# An antibody Fv against a ParE-like toxin

The target was a ParE-like toxin domain protein from Bacillales: MLRVDYLPPAEKYFKKLKDKQLKKKYFEAIREICSDPTVGDAKTGELAGIYSYDIYHQKTNYELAYRLTENDEGEIVVVMMAGTRENFYKELKRYMK

The starting binder paired heavy-chain (HC) and light-chain (LC) variable domains: VH: QVQLQESGGGLVNLGGSMTLSCVASGFTFDDYALSWVRQTPEKTLELVAAIGARKGYGYYPDTLKGRVTISRDNAKKTLYLQMSSLNFEDTALYYCARIVSKDDYFDYWGQGTTVTVSS VL: DIELTQSPPSLPVSLGDQVSISCRSSQSLTLFGYEMDVHWYLQKPGQSPKLVIYKTSDRASGVPDRFSGSGSGTDFTLKISRVAAEDLGLYFCSQGLQPPITFGSGTKLEIK

Predicted complex (target, then binder):
């Protein structure tokens, strides 16, 4: 069971998200990821080292990007970004550099 | 039928070590997070350790970190707890419990195994 | 750690009574405006704890509808509308918002 941290893009997204059921699905997904971080899809190329997790809600695909990192306390899940699939990976690449 | 059966409790000397086992059946063992929860003589419940699904990462409360290790053997469907540097506060009934990871609740518990620390 | 304080610690009842058990958290159980849940367990005399209510208000399998749960933020309640003999024992709430998962202080439901 891994601990979790949130990067600013993810924090902003969740603070602004008004859809309670989608927010619930995101936090359920994050807990599943903390239990088994391999449930997401490992990305390649420019996004190597990042995982994505798809959430289907009201006929829309939502994305969650995360990585595993190590701090003084051991390995943790870092939630990097959340949002709809359109422009998601473009924004994620821009955030990374 | 989901079943969890703990073993390995007993009398242990102050400063000693112990290993507890929990054998599971009736579910896909690899797919579930698992935990050790203890009940003190005062009937207080506290999490001792948790481990994620599959090969899983162990989680330890800060007060126990460094002297507790949780592990799982998925082939034997068995959960383990190793504790060292035992003190009197470790005297408790130790439960194996299955975690529903989406919401972090314990849906099935074993019968428990008693550990008594004496000098 | 998040502390969960239950009240009352002991609740003497007659069979058929309606009762409420309170679980109060040391801080609001919210994350980015999402209200997180509390879960409830019953430990009958000489038995292991057993799930009664999960996700604040959902009854576990086989739990009769005289059990209900409610609450949000810091204040959560378990209600039993007509206490039966099989309802007696020690009740615990729990939370999983922040590691470690913590349990409430306990409420003993017993006959007067």
């Amino acid at each position: 069971m891994l601990r979790v941290d949130y990067l600013p893009p993810a924090e902003k997204y969740f603070k602004k998200l008004k859809d309670k059921q989608l927010k619930k699905k995101y936090f359920e997904a994050i807990r599943e990821i903390c239990s088994d971080p391999t449930v997401g899809d490992a990305k390649t190329g420019e996004l190597a080292g990042i995982y994505s997790y798809d959430i289907y809600h009201q006929k829309t695909n939502y994305e969650l990007a995360y990585r595993l990192t190590e701090n003084d306390e051991g390995e943790i899940v870092v939630v990097m970004m959340a949002g709809t699939r359109e422009n998601f990976y473009k924004e994620l690449k821009r955030y990374m550099k | 039928q989901v079943q969890l059966q703990e073993s390995g409790g007993g009398l242990v000397n102050l400063g000693g070590s112990m290993t507890l086992s929990c054998v599971a059946s009736g579910f896909t063992f690899d797919d579930y997070a698992l935990s050790w929860v203890r009940q003190t003589p005062e009937k207080t419940l506290e999490l001792v350790a948790a481990i994620g699904a599959r090969k899983g990462y162990g989680y330890y409360p800060d007060t126990l970190k460094g002297r507790v290790t949780i592990s799982r053997d998925n082939a034997k469907k068995t959960l383990y707890l190793q504790m060292s540097s035992l003190n009197f506060e470790d005297t408790a009934l130790y439960y194996c419990a299955r975690i529903v990871s989406k919401d972090d609740y314990f849906d099935y518990w074993g019968q428990g195994t008693t550990v008594t620390v004496s000098s | 750690d998040i502390e969960l304080t239950q009240s009352p610690p002991s609740l003497p009842v007659s069979l058929g009574d309606q009762v409420s058990i309170s679980c109060r958290s040391s801080q609001s159980l919210t994350l980015f405006g999402y209200e997180m849940d509390v879960h409830w367990y019953l430990q009958k005399p000489g038995q292991s704890p057993k799930l009664v209510i999960y996700k604040t208000s959902d009854r576990a399998s086989g739990v009769p509808d005289r059990f209900s749960g409610s609450g949000s933020g810091t204040d959560f309640t378990l209600k039993i509308s007509r206490v039966a003999a099989e309802d007696l024992g020690l009740y615990f709430c729990s939370q999983g918002l922040q590691p470690p998962i913590t349990f409430g202080s306990g409420t003993k439901l017993e006959i007067k």

Numbering runs sequentially along each chain, and residues without HC or LC belong to the target. The site comprised the N-terminus, a helical face bearing Phe14, Lys23, Phe27 and Arg31, and the stretch from Ser35 to Pro37. All structures and effects on binding are a prediction model's estimates; none was measured.

## 1. HC Tyr59Gln, HC Asp104Glu, LC Phe32Ala

HC Tyr59 lay against Met1 and Arg3, HC Asp104 grazed Met1 and Arg31, and LC Phe32 nestled among Tyr6, Glu11, Phe14, Lys15 and Phe27. Carrying these substitutions, the binder was predicted to be far weaker than the starting design. HC Glu104 met Arg31, but HC Gln59 lost Arg3, and LC Ala32 lost Tyr6, Glu11 and Phe27. Emptying that aromatic pocket was probably costly.

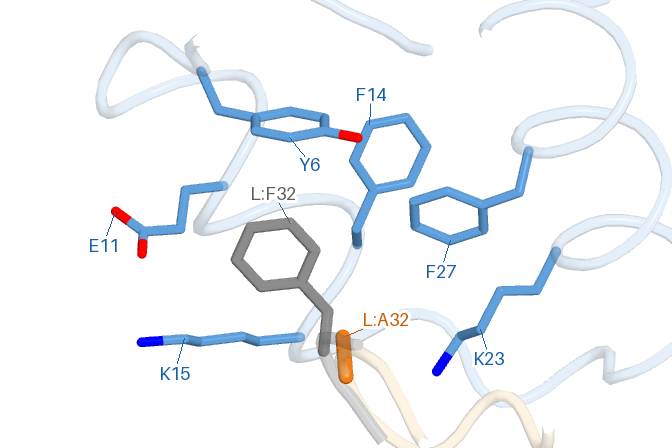
LC Phe32Ala near Tyr6, Phe14 and Phe27, with the old side chain gray, the new orange and target residues blue. Here and below, any dashes link polar atoms that lie close in one sampled model; only those that persist from model to model count as bonds in the text.

## 2. HC Tyr57Phe, HC Tyr59Phe, LC Gly33Ile

HC Tyr57 touched Leu2 and Pro37 and hydrogen-bonded to Glu75, HC Tyr59 covered Met1 and Arg3, and LC Gly33 brushed Lys23. Per the model, the substitutions severely impaired recognition. No reliable complex emerged, leaving the lost hydroxyls and the bulkier LC loop as possible causes.

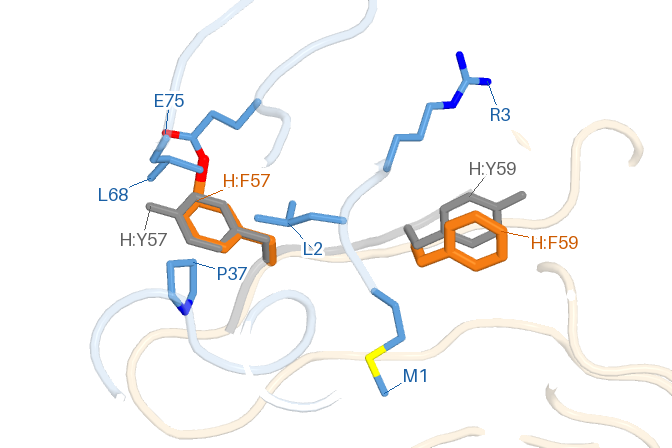
HC Tyr57Phe and Tyr59Phe near Met1, Arg3 and Glu75.

## 3. HC Gly52Asp, LC Leu31Met, LC Lys55Asn

HC Gly52 skimmed Met1 and Ser35, LC Leu31 rested on Phe27, and LC Lys55 sat near the like-charged Lys24. Here predicted binding was greatly diminished. The mutant could not be placed with confidence, so contacts offered no explanation.

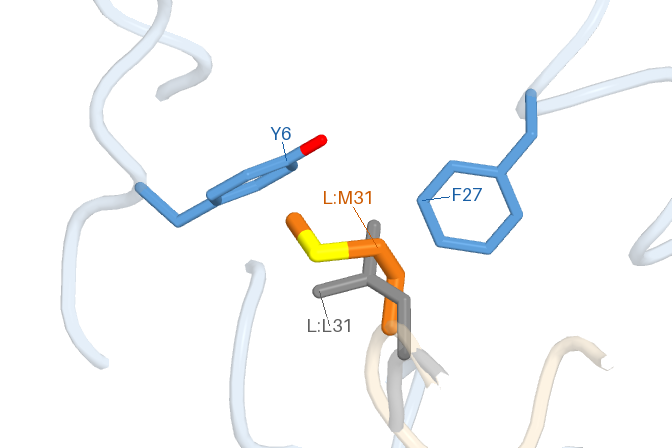
LC Leu31Met near Tyr6 and Phe27.

## 4. HC Ala33Tyr, LC Phe32Asn, LC Tyr34Asp

HC Ala33 lightly touched Met1 and Ser35, LC Phe32 filled its pocket, and LC Tyr34 lay across Lys23, Lys24 and Phe27. The substitutions yielded a binder expected to grip far less firmly. Its placement was uncertain, but two small polar groups plausibly suited Phe27 poorly.

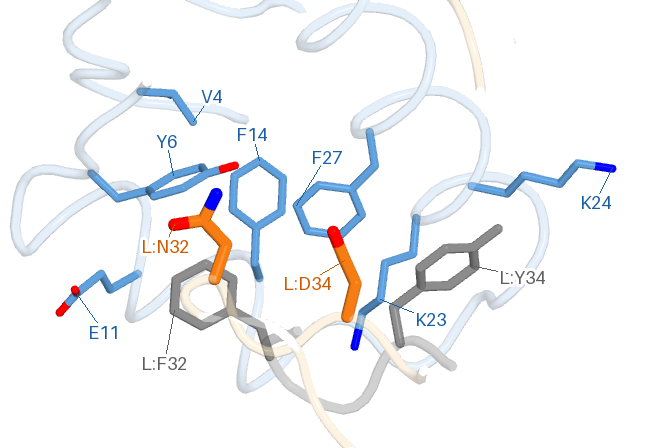
LC Phe32Asn and Tyr34Asp, laid onto the earlier pose, near Phe14, Lys23 and Phe27.

## 5. HC Tyr57Arg, LC Gly33Ser, LC Tyr34His

HC Tyr57 bonded to Met1 and Glu75, while LC Gly33 and LC Tyr34 adjoined Lys23. The mutant was predicted to bind about as well as the starting design, which was retained. HC Arg57 formed a salt bridge with Glu75, perhaps offsetting its lost Met1 and Pro37 contacts. LC His34 kept the tyrosine's partners, and LC Ser33 made no lasting contact.

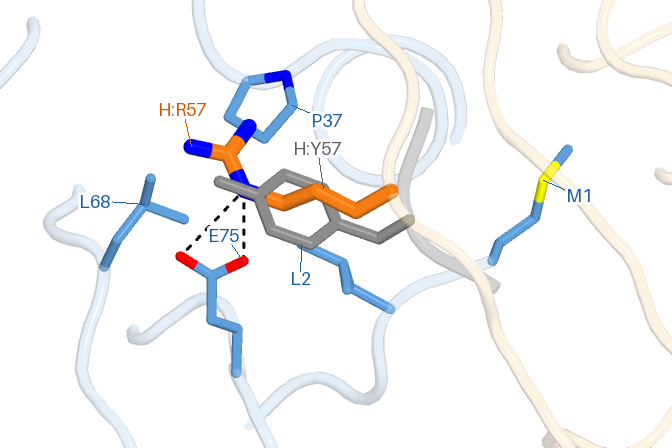
HC Tyr57Arg near Leu2, Pro37 and Glu75.

## 6. HC Arg54Lys, HC Gly58Asp, LC Leu31Asp

HC Arg54 paired with Asp36, HC Gly58 grazed Met1, and LC Leu31 touched Phe27. With these substitutions, the binder was modelled as weaker. HC Lys54 preserved the salt bridge, but LC Asp31 left Phe27 and LC Phe32 lost Phe14. Two new salt bridges elsewhere apparently could not repay the lost nonpolar contact.

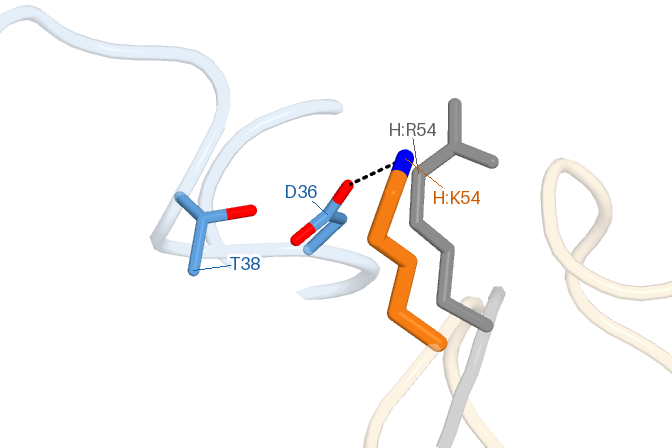
HC Arg54Lys near Asp36 and Thr38.

## 7. HC Ile51Thr, HC Arg54Pro, LC Leu31Thr

HC Ile51 brushed Met1, HC Arg54 bridged to Asp36, and LC Leu31 met Phe27. In the model, recognition was badly impaired. LC Thr31 touched Tyr6 and Phe27, but the Asp36 bridge vanished, along with HC backbone bonds to Ser35 and Met1. Proline may have distorted the loop as well as removing its charge.

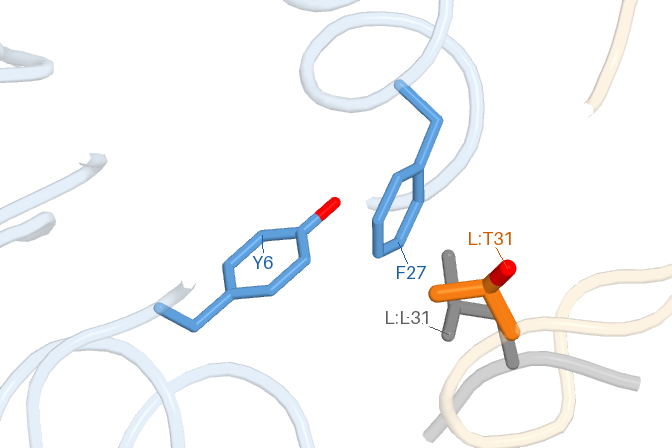
LC Leu31Thr near Tyr6 and Phe27.

## 8. HC Gly52Ala, HC Tyr57Ile, LC Tyr34Arg

HC Gly52 bordered Ser35, HC Tyr57 spanned Leu2, Pro37 and Glu75, and LC Tyr34 contacted Lys23 and Lys24. Computed binding fell sharply. No trustworthy arrangement was found, although arginine beside two lysines could have been repelled.

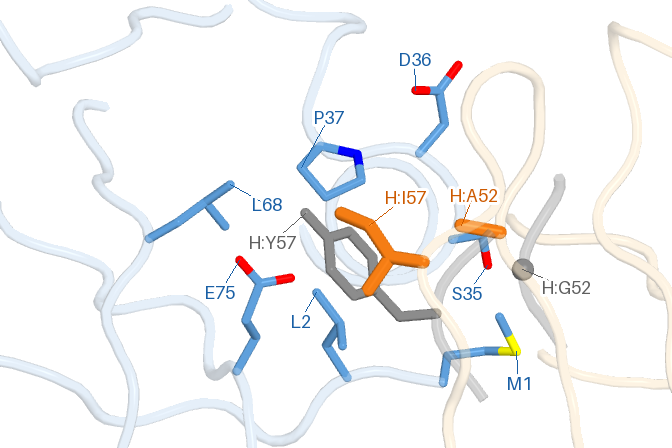
HC Tyr57Ile and Gly52Ala near Ser35, Pro37 and Glu75.

## 9. HC Ser101Gly, LC Phe32Leu, LC Tyr34Lys

HC Ser101 hydrogen-bonded to Ser35, while LC Phe32 and LC Tyr34 flanked Phe27. The resulting binder was predicted to hold the target far less firmly. Its position was unresolved, but losing both rings and adding positive charge near Lys23 and Lys24 were plausible liabilities.

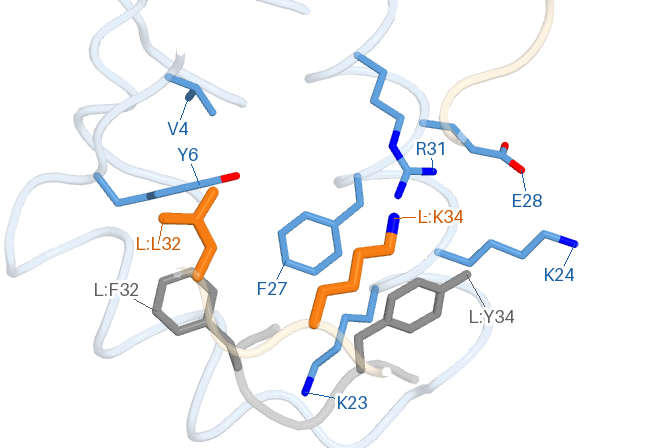
LC Phe32Leu and Tyr34Lys, laid onto the earlier pose, near Lys23, Lys24 and Phe27.

## 10. HC Asp103Glu, LC Phe32Lys, LC Met36Trp

HC Asp103 paired with Arg31 but lay near Glu28, LC Phe32 occupied its pocket, and LC Met36 grazed Arg31. The mutant was expected to bind far worse. LC Trp36 reached Phe27 and Arg31, and LC Lys32 bridged to Glu11 but lost Phe14 and Lys15. HC Glu103 lost its bridge while remaining near Glu28. An ion pair seemed a poor replacement for the phenyl ring.

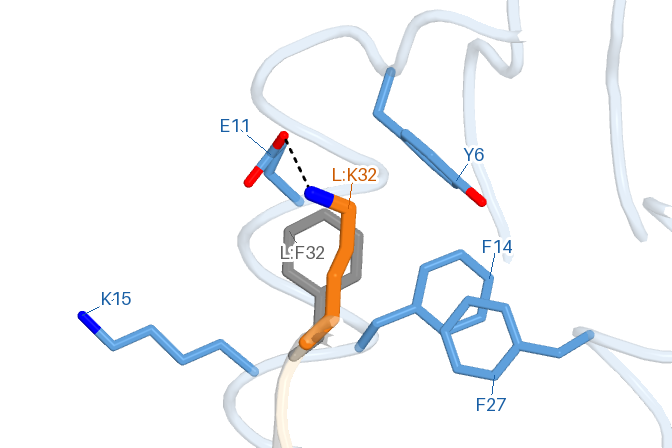
LC Phe32Lys near Glu11, Phe14 and Phe27.

## 11. HC Gly52Ser, HC Asp104Tyr, LC Gly96Val

HC Gly52 skimmed Met1 and Ser35, HC Asp104 grazed Met1 and Arg31, and LC Gly96 had no steady partner. Carrying these substitutions, the binder was predicted to be stronger, and it became the best design so far.

HC Tyr104 settled against Met1 and Arg31 and hydrogen-bonded to the Arg31 backbone. HC Ser52 lightly touched Cys34 through Pro37, LC Val96 stayed clear of the target, and HC Tyr57 lost its hydrogen bonds. The new ring, combining broad contact with a polar anchor, was the likeliest contributor, though it was not tested alone.

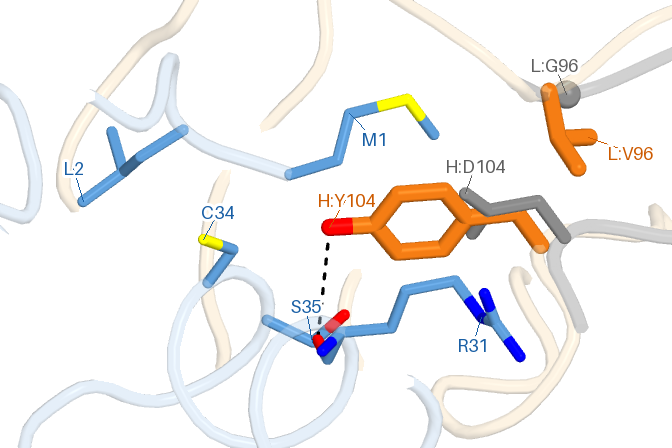
HC Asp104Tyr and LC Gly96Val, with Met1, Arg31 and Ser35.

## 12. HC Tyr57Leu, HC Ile99Pro, LC Leu31Asp

HC Tyr57 now covered Leu2, Pro37, Leu68 and Glu75, HC Ile99 touched Met1, and LC Leu31 met Tyr6 and Phe27. Per the model, recognition fell far below that of the best design so far. HC Leu57 lost Pro37 and Leu68, HC Pro99 lost Met1, and LC Asp31 lost Tyr6. HC Tyr104 also left Arg31, so the damage was probably spread across the interface.

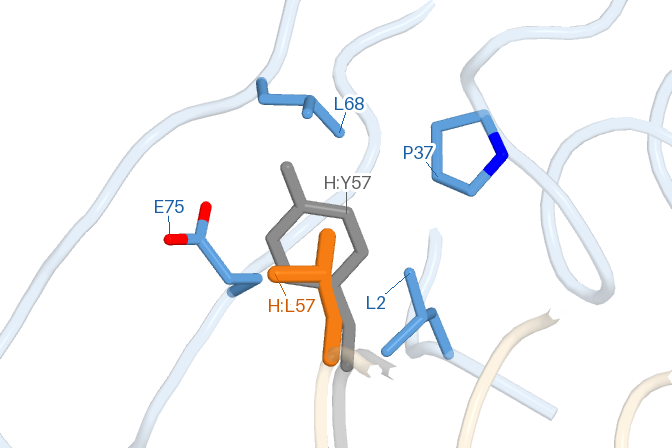
HC Tyr57Leu near Leu2, Pro37, Leu68 and Glu75.

## 13. HC Asp103Thr, LC Gly33Asp, LC Tyr34Val

HC Asp103, no longer paired with Arg31, still lay near Glu28. LC Gly33 brushed Lys23, and LC Tyr34 covered Lys23, Lys24 and Phe27. Here predicted binding was enhanced, and all three substitutions joined the best design so far.

HC Thr103 removed the like-charge pairing, LC Asp33 lay loosely by Lys20 and Lys23, and LC Val34 added Lys20 to the tyrosine's contacts. LC Lys55 no longer crowded Lys24. Better charge matching may explain the shared gain.

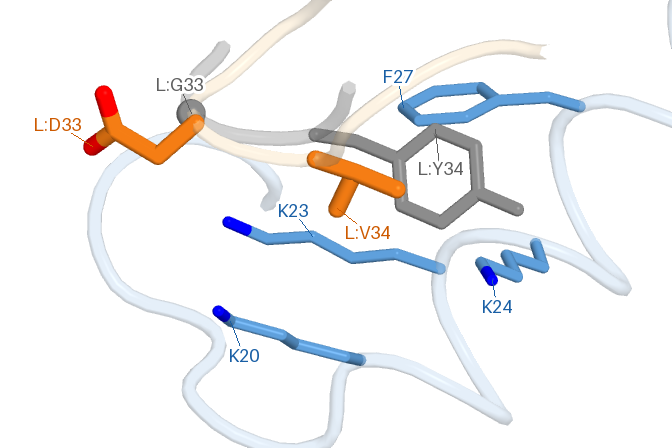
LC Tyr34Val and Gly33Asp near Lys20, Lys23, Lys24 and Phe27.

## 14. HC Ala33Val, HC Gly56Asn, HC Ser101Ala

HC Ala33 rested on Ser35, HC Ser101 touched Glu32, and HC Gly56 had no partner. The substitutions yielded a binder expected to grip less firmly than the best design so far. HC Ala101 kept Glu32, but HC Val33 only grazed Ser35, and HC Ala53 lost its backbone bond there. The branched valine or the loss of a flexible glycine may have shifted that loop.

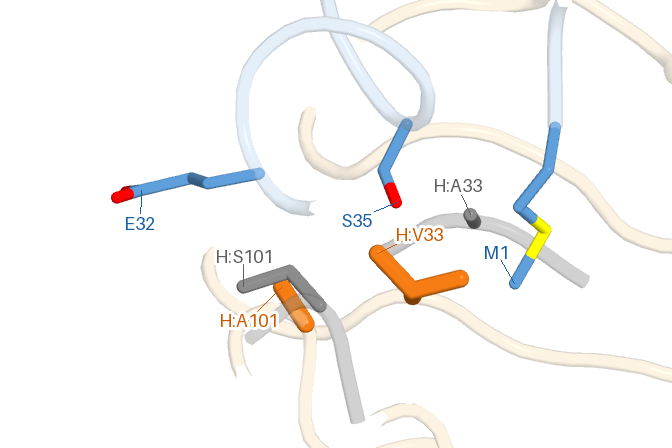
HC Ser101Ala and Ala33Val near Met1, Glu32 and Ser35.

## 15. HC Arg54Lys, HC Ser101Ala, HC Lys102Arg

HC Arg54 paired with Asp36, HC Ser101 touched Glu32, and HC Lys102 lay along Glu28 and Glu32. The mutant was predicted to bind about as well, and was not carried forward. HC Lys54 and HC Ala101 kept their partners, while HC Arg102 bridged to both glutamates and hydrogen-bonded to Tyr53. The cost of shedding water may have cancelled those gains.

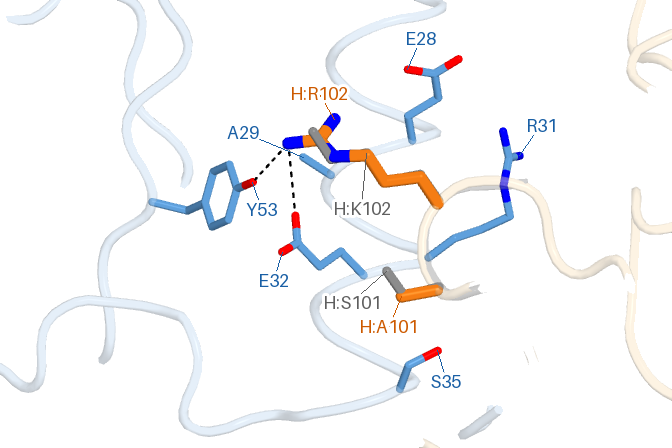
HC Lys102Arg and Ser101Ala near Glu28, Glu32 and Tyr53.

## 16. HC Arg54Ser, HC Lys102Asn, LC Phe32Met

HC Arg54 bridged to Asp36, HC Lys102 touched Glu28, Arg31 and Glu32, and LC Phe32 filled its pocket. With these substitutions, the binder was modelled as far weaker. HC Ser54 offered Asp36 only a hydrogen bond, HC Asn102 retained only Glu28, and LC Met32 lost Tyr6, Glu11 and Lys15. Both charge matching and pocket filling probably suffered.

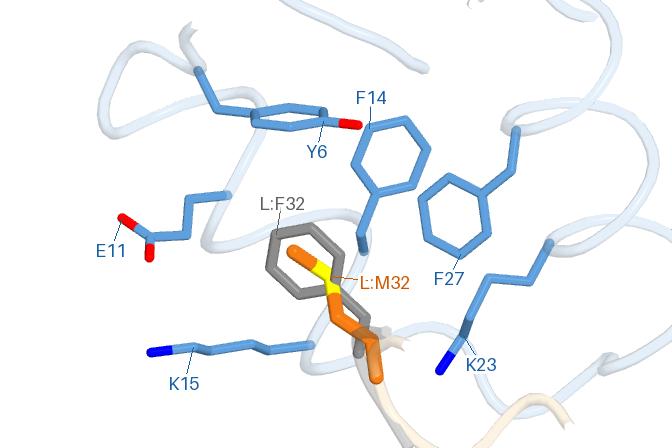
LC Phe32Met near Tyr6, Phe14 and Phe27.

## 17. HC Ala33Val, HC Ser101Ala, LC Phe32Tyr

HC Ala33 touched Ser35, HC Ser101 met Glu32, and LC Phe32 sat beside Tyr6. In the model, recognition was impaired. Both HC positions kept their partners, but LC Tyr32 lost Tyr6 and HC Lys102 lost Glu28. Since HC Ala101 had appeared tolerable in mutant 15, the valine or the added hydroxyl seemed more likely responsible.

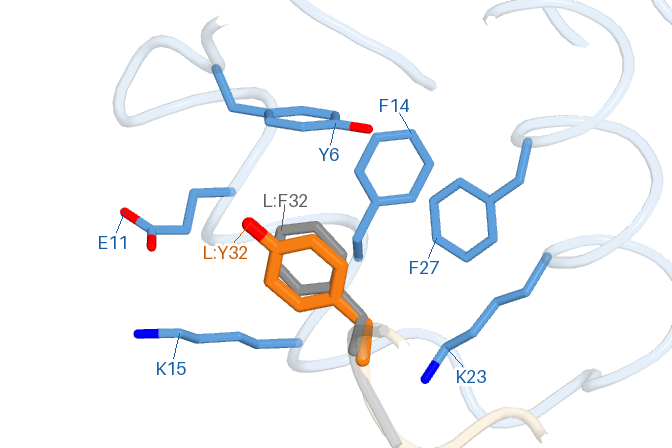
LC Phe32Tyr near Tyr6, Glu11 and Phe14.

## 18. HC Tyr104Lys, LC Leu31Ser, LC Phe32Tyr

HC Tyr104 engaged Met1 and Arg31, while LC Leu31 and LC Phe32 both met Phe27. Predicted binding was greatly diminished. The model could not settle on a complex, but lysine beside Arg31 and reduced nonpolar cover for Phe27 were plausible causes.

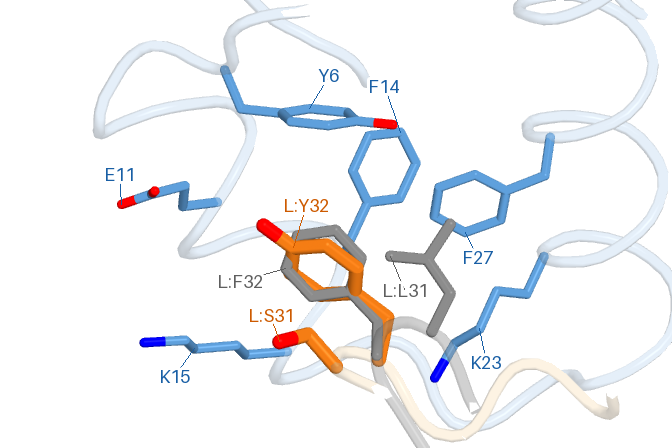
LC Phe32Tyr and Leu31Ser near Tyr6, Phe14 and Phe27.

## What the target favored

The best design overall was mutant 13, which combined HC Gly52Ser, HC Asp103Thr, HC Asp104Tyr, LC Gly33Asp, LC Tyr34Val and LC Gly96Val. It had a confidently modelled interface and was predicted to bind far better than the starting design.

Its sequence was: VH: QVQLQESGGGLVNLGGSMTLSCVASGFTFDDYALSWVRQTPEKTLELVAAISARKGYGYYPDTLKGRVTISRDNAKKTLYLQMSSLNFEDTALYYCARIVSKTYYFDYWGQGTTVTVSS VL: DIELTQSPPSLPVSLGDQVSISCRSSQSLTLFDVEMDVHWYLQKPGQSPKLVIYKTSDRASGVPDRFSGSGSGTDFTLKISRVAAEDLGLYFCSQVLQPPITFGSGTKLEIK

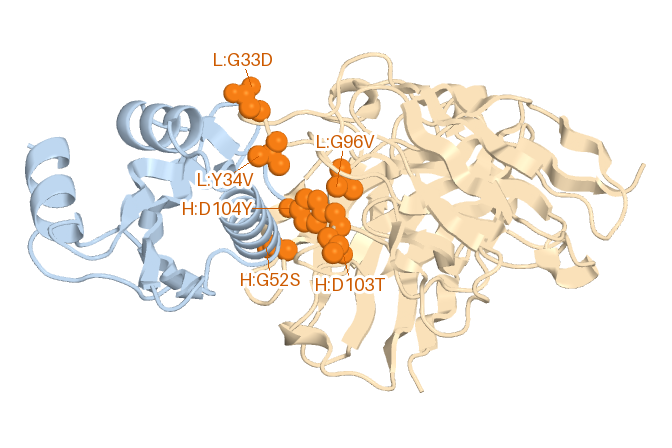
The final complex, with the target pale blue, the binder pale orange and side chains that differ from the start as orange spheres.

Because substitutions came in groups, individual preferences remained inferences. The predictions favored phenylalanine at LC 32, in the pocket lined by Tyr6, Phe14 and Phe27, with leucine beside it at LC 31. Every mutant altering either fared worse. They also favored tyrosine at HC 104 against Met1 and Arg31, and a large side chain at HC 57, tyrosine or possibly arginine, reaching Leu2 and Glu75.

Elsewhere they favored matched charges: basic residues at HC 54 for Asp36 and HC 102 for Glu28 and Glu32, a neutral one at HC 103, and aspartate at LC 33 with valine at LC 34 by the target's lysines. They disfavored charge at LC 34, anything larger than alanine at HC 33, proline at HC 54 or HC 99, and trading nonpolar contact around Phe27 for salt bridges.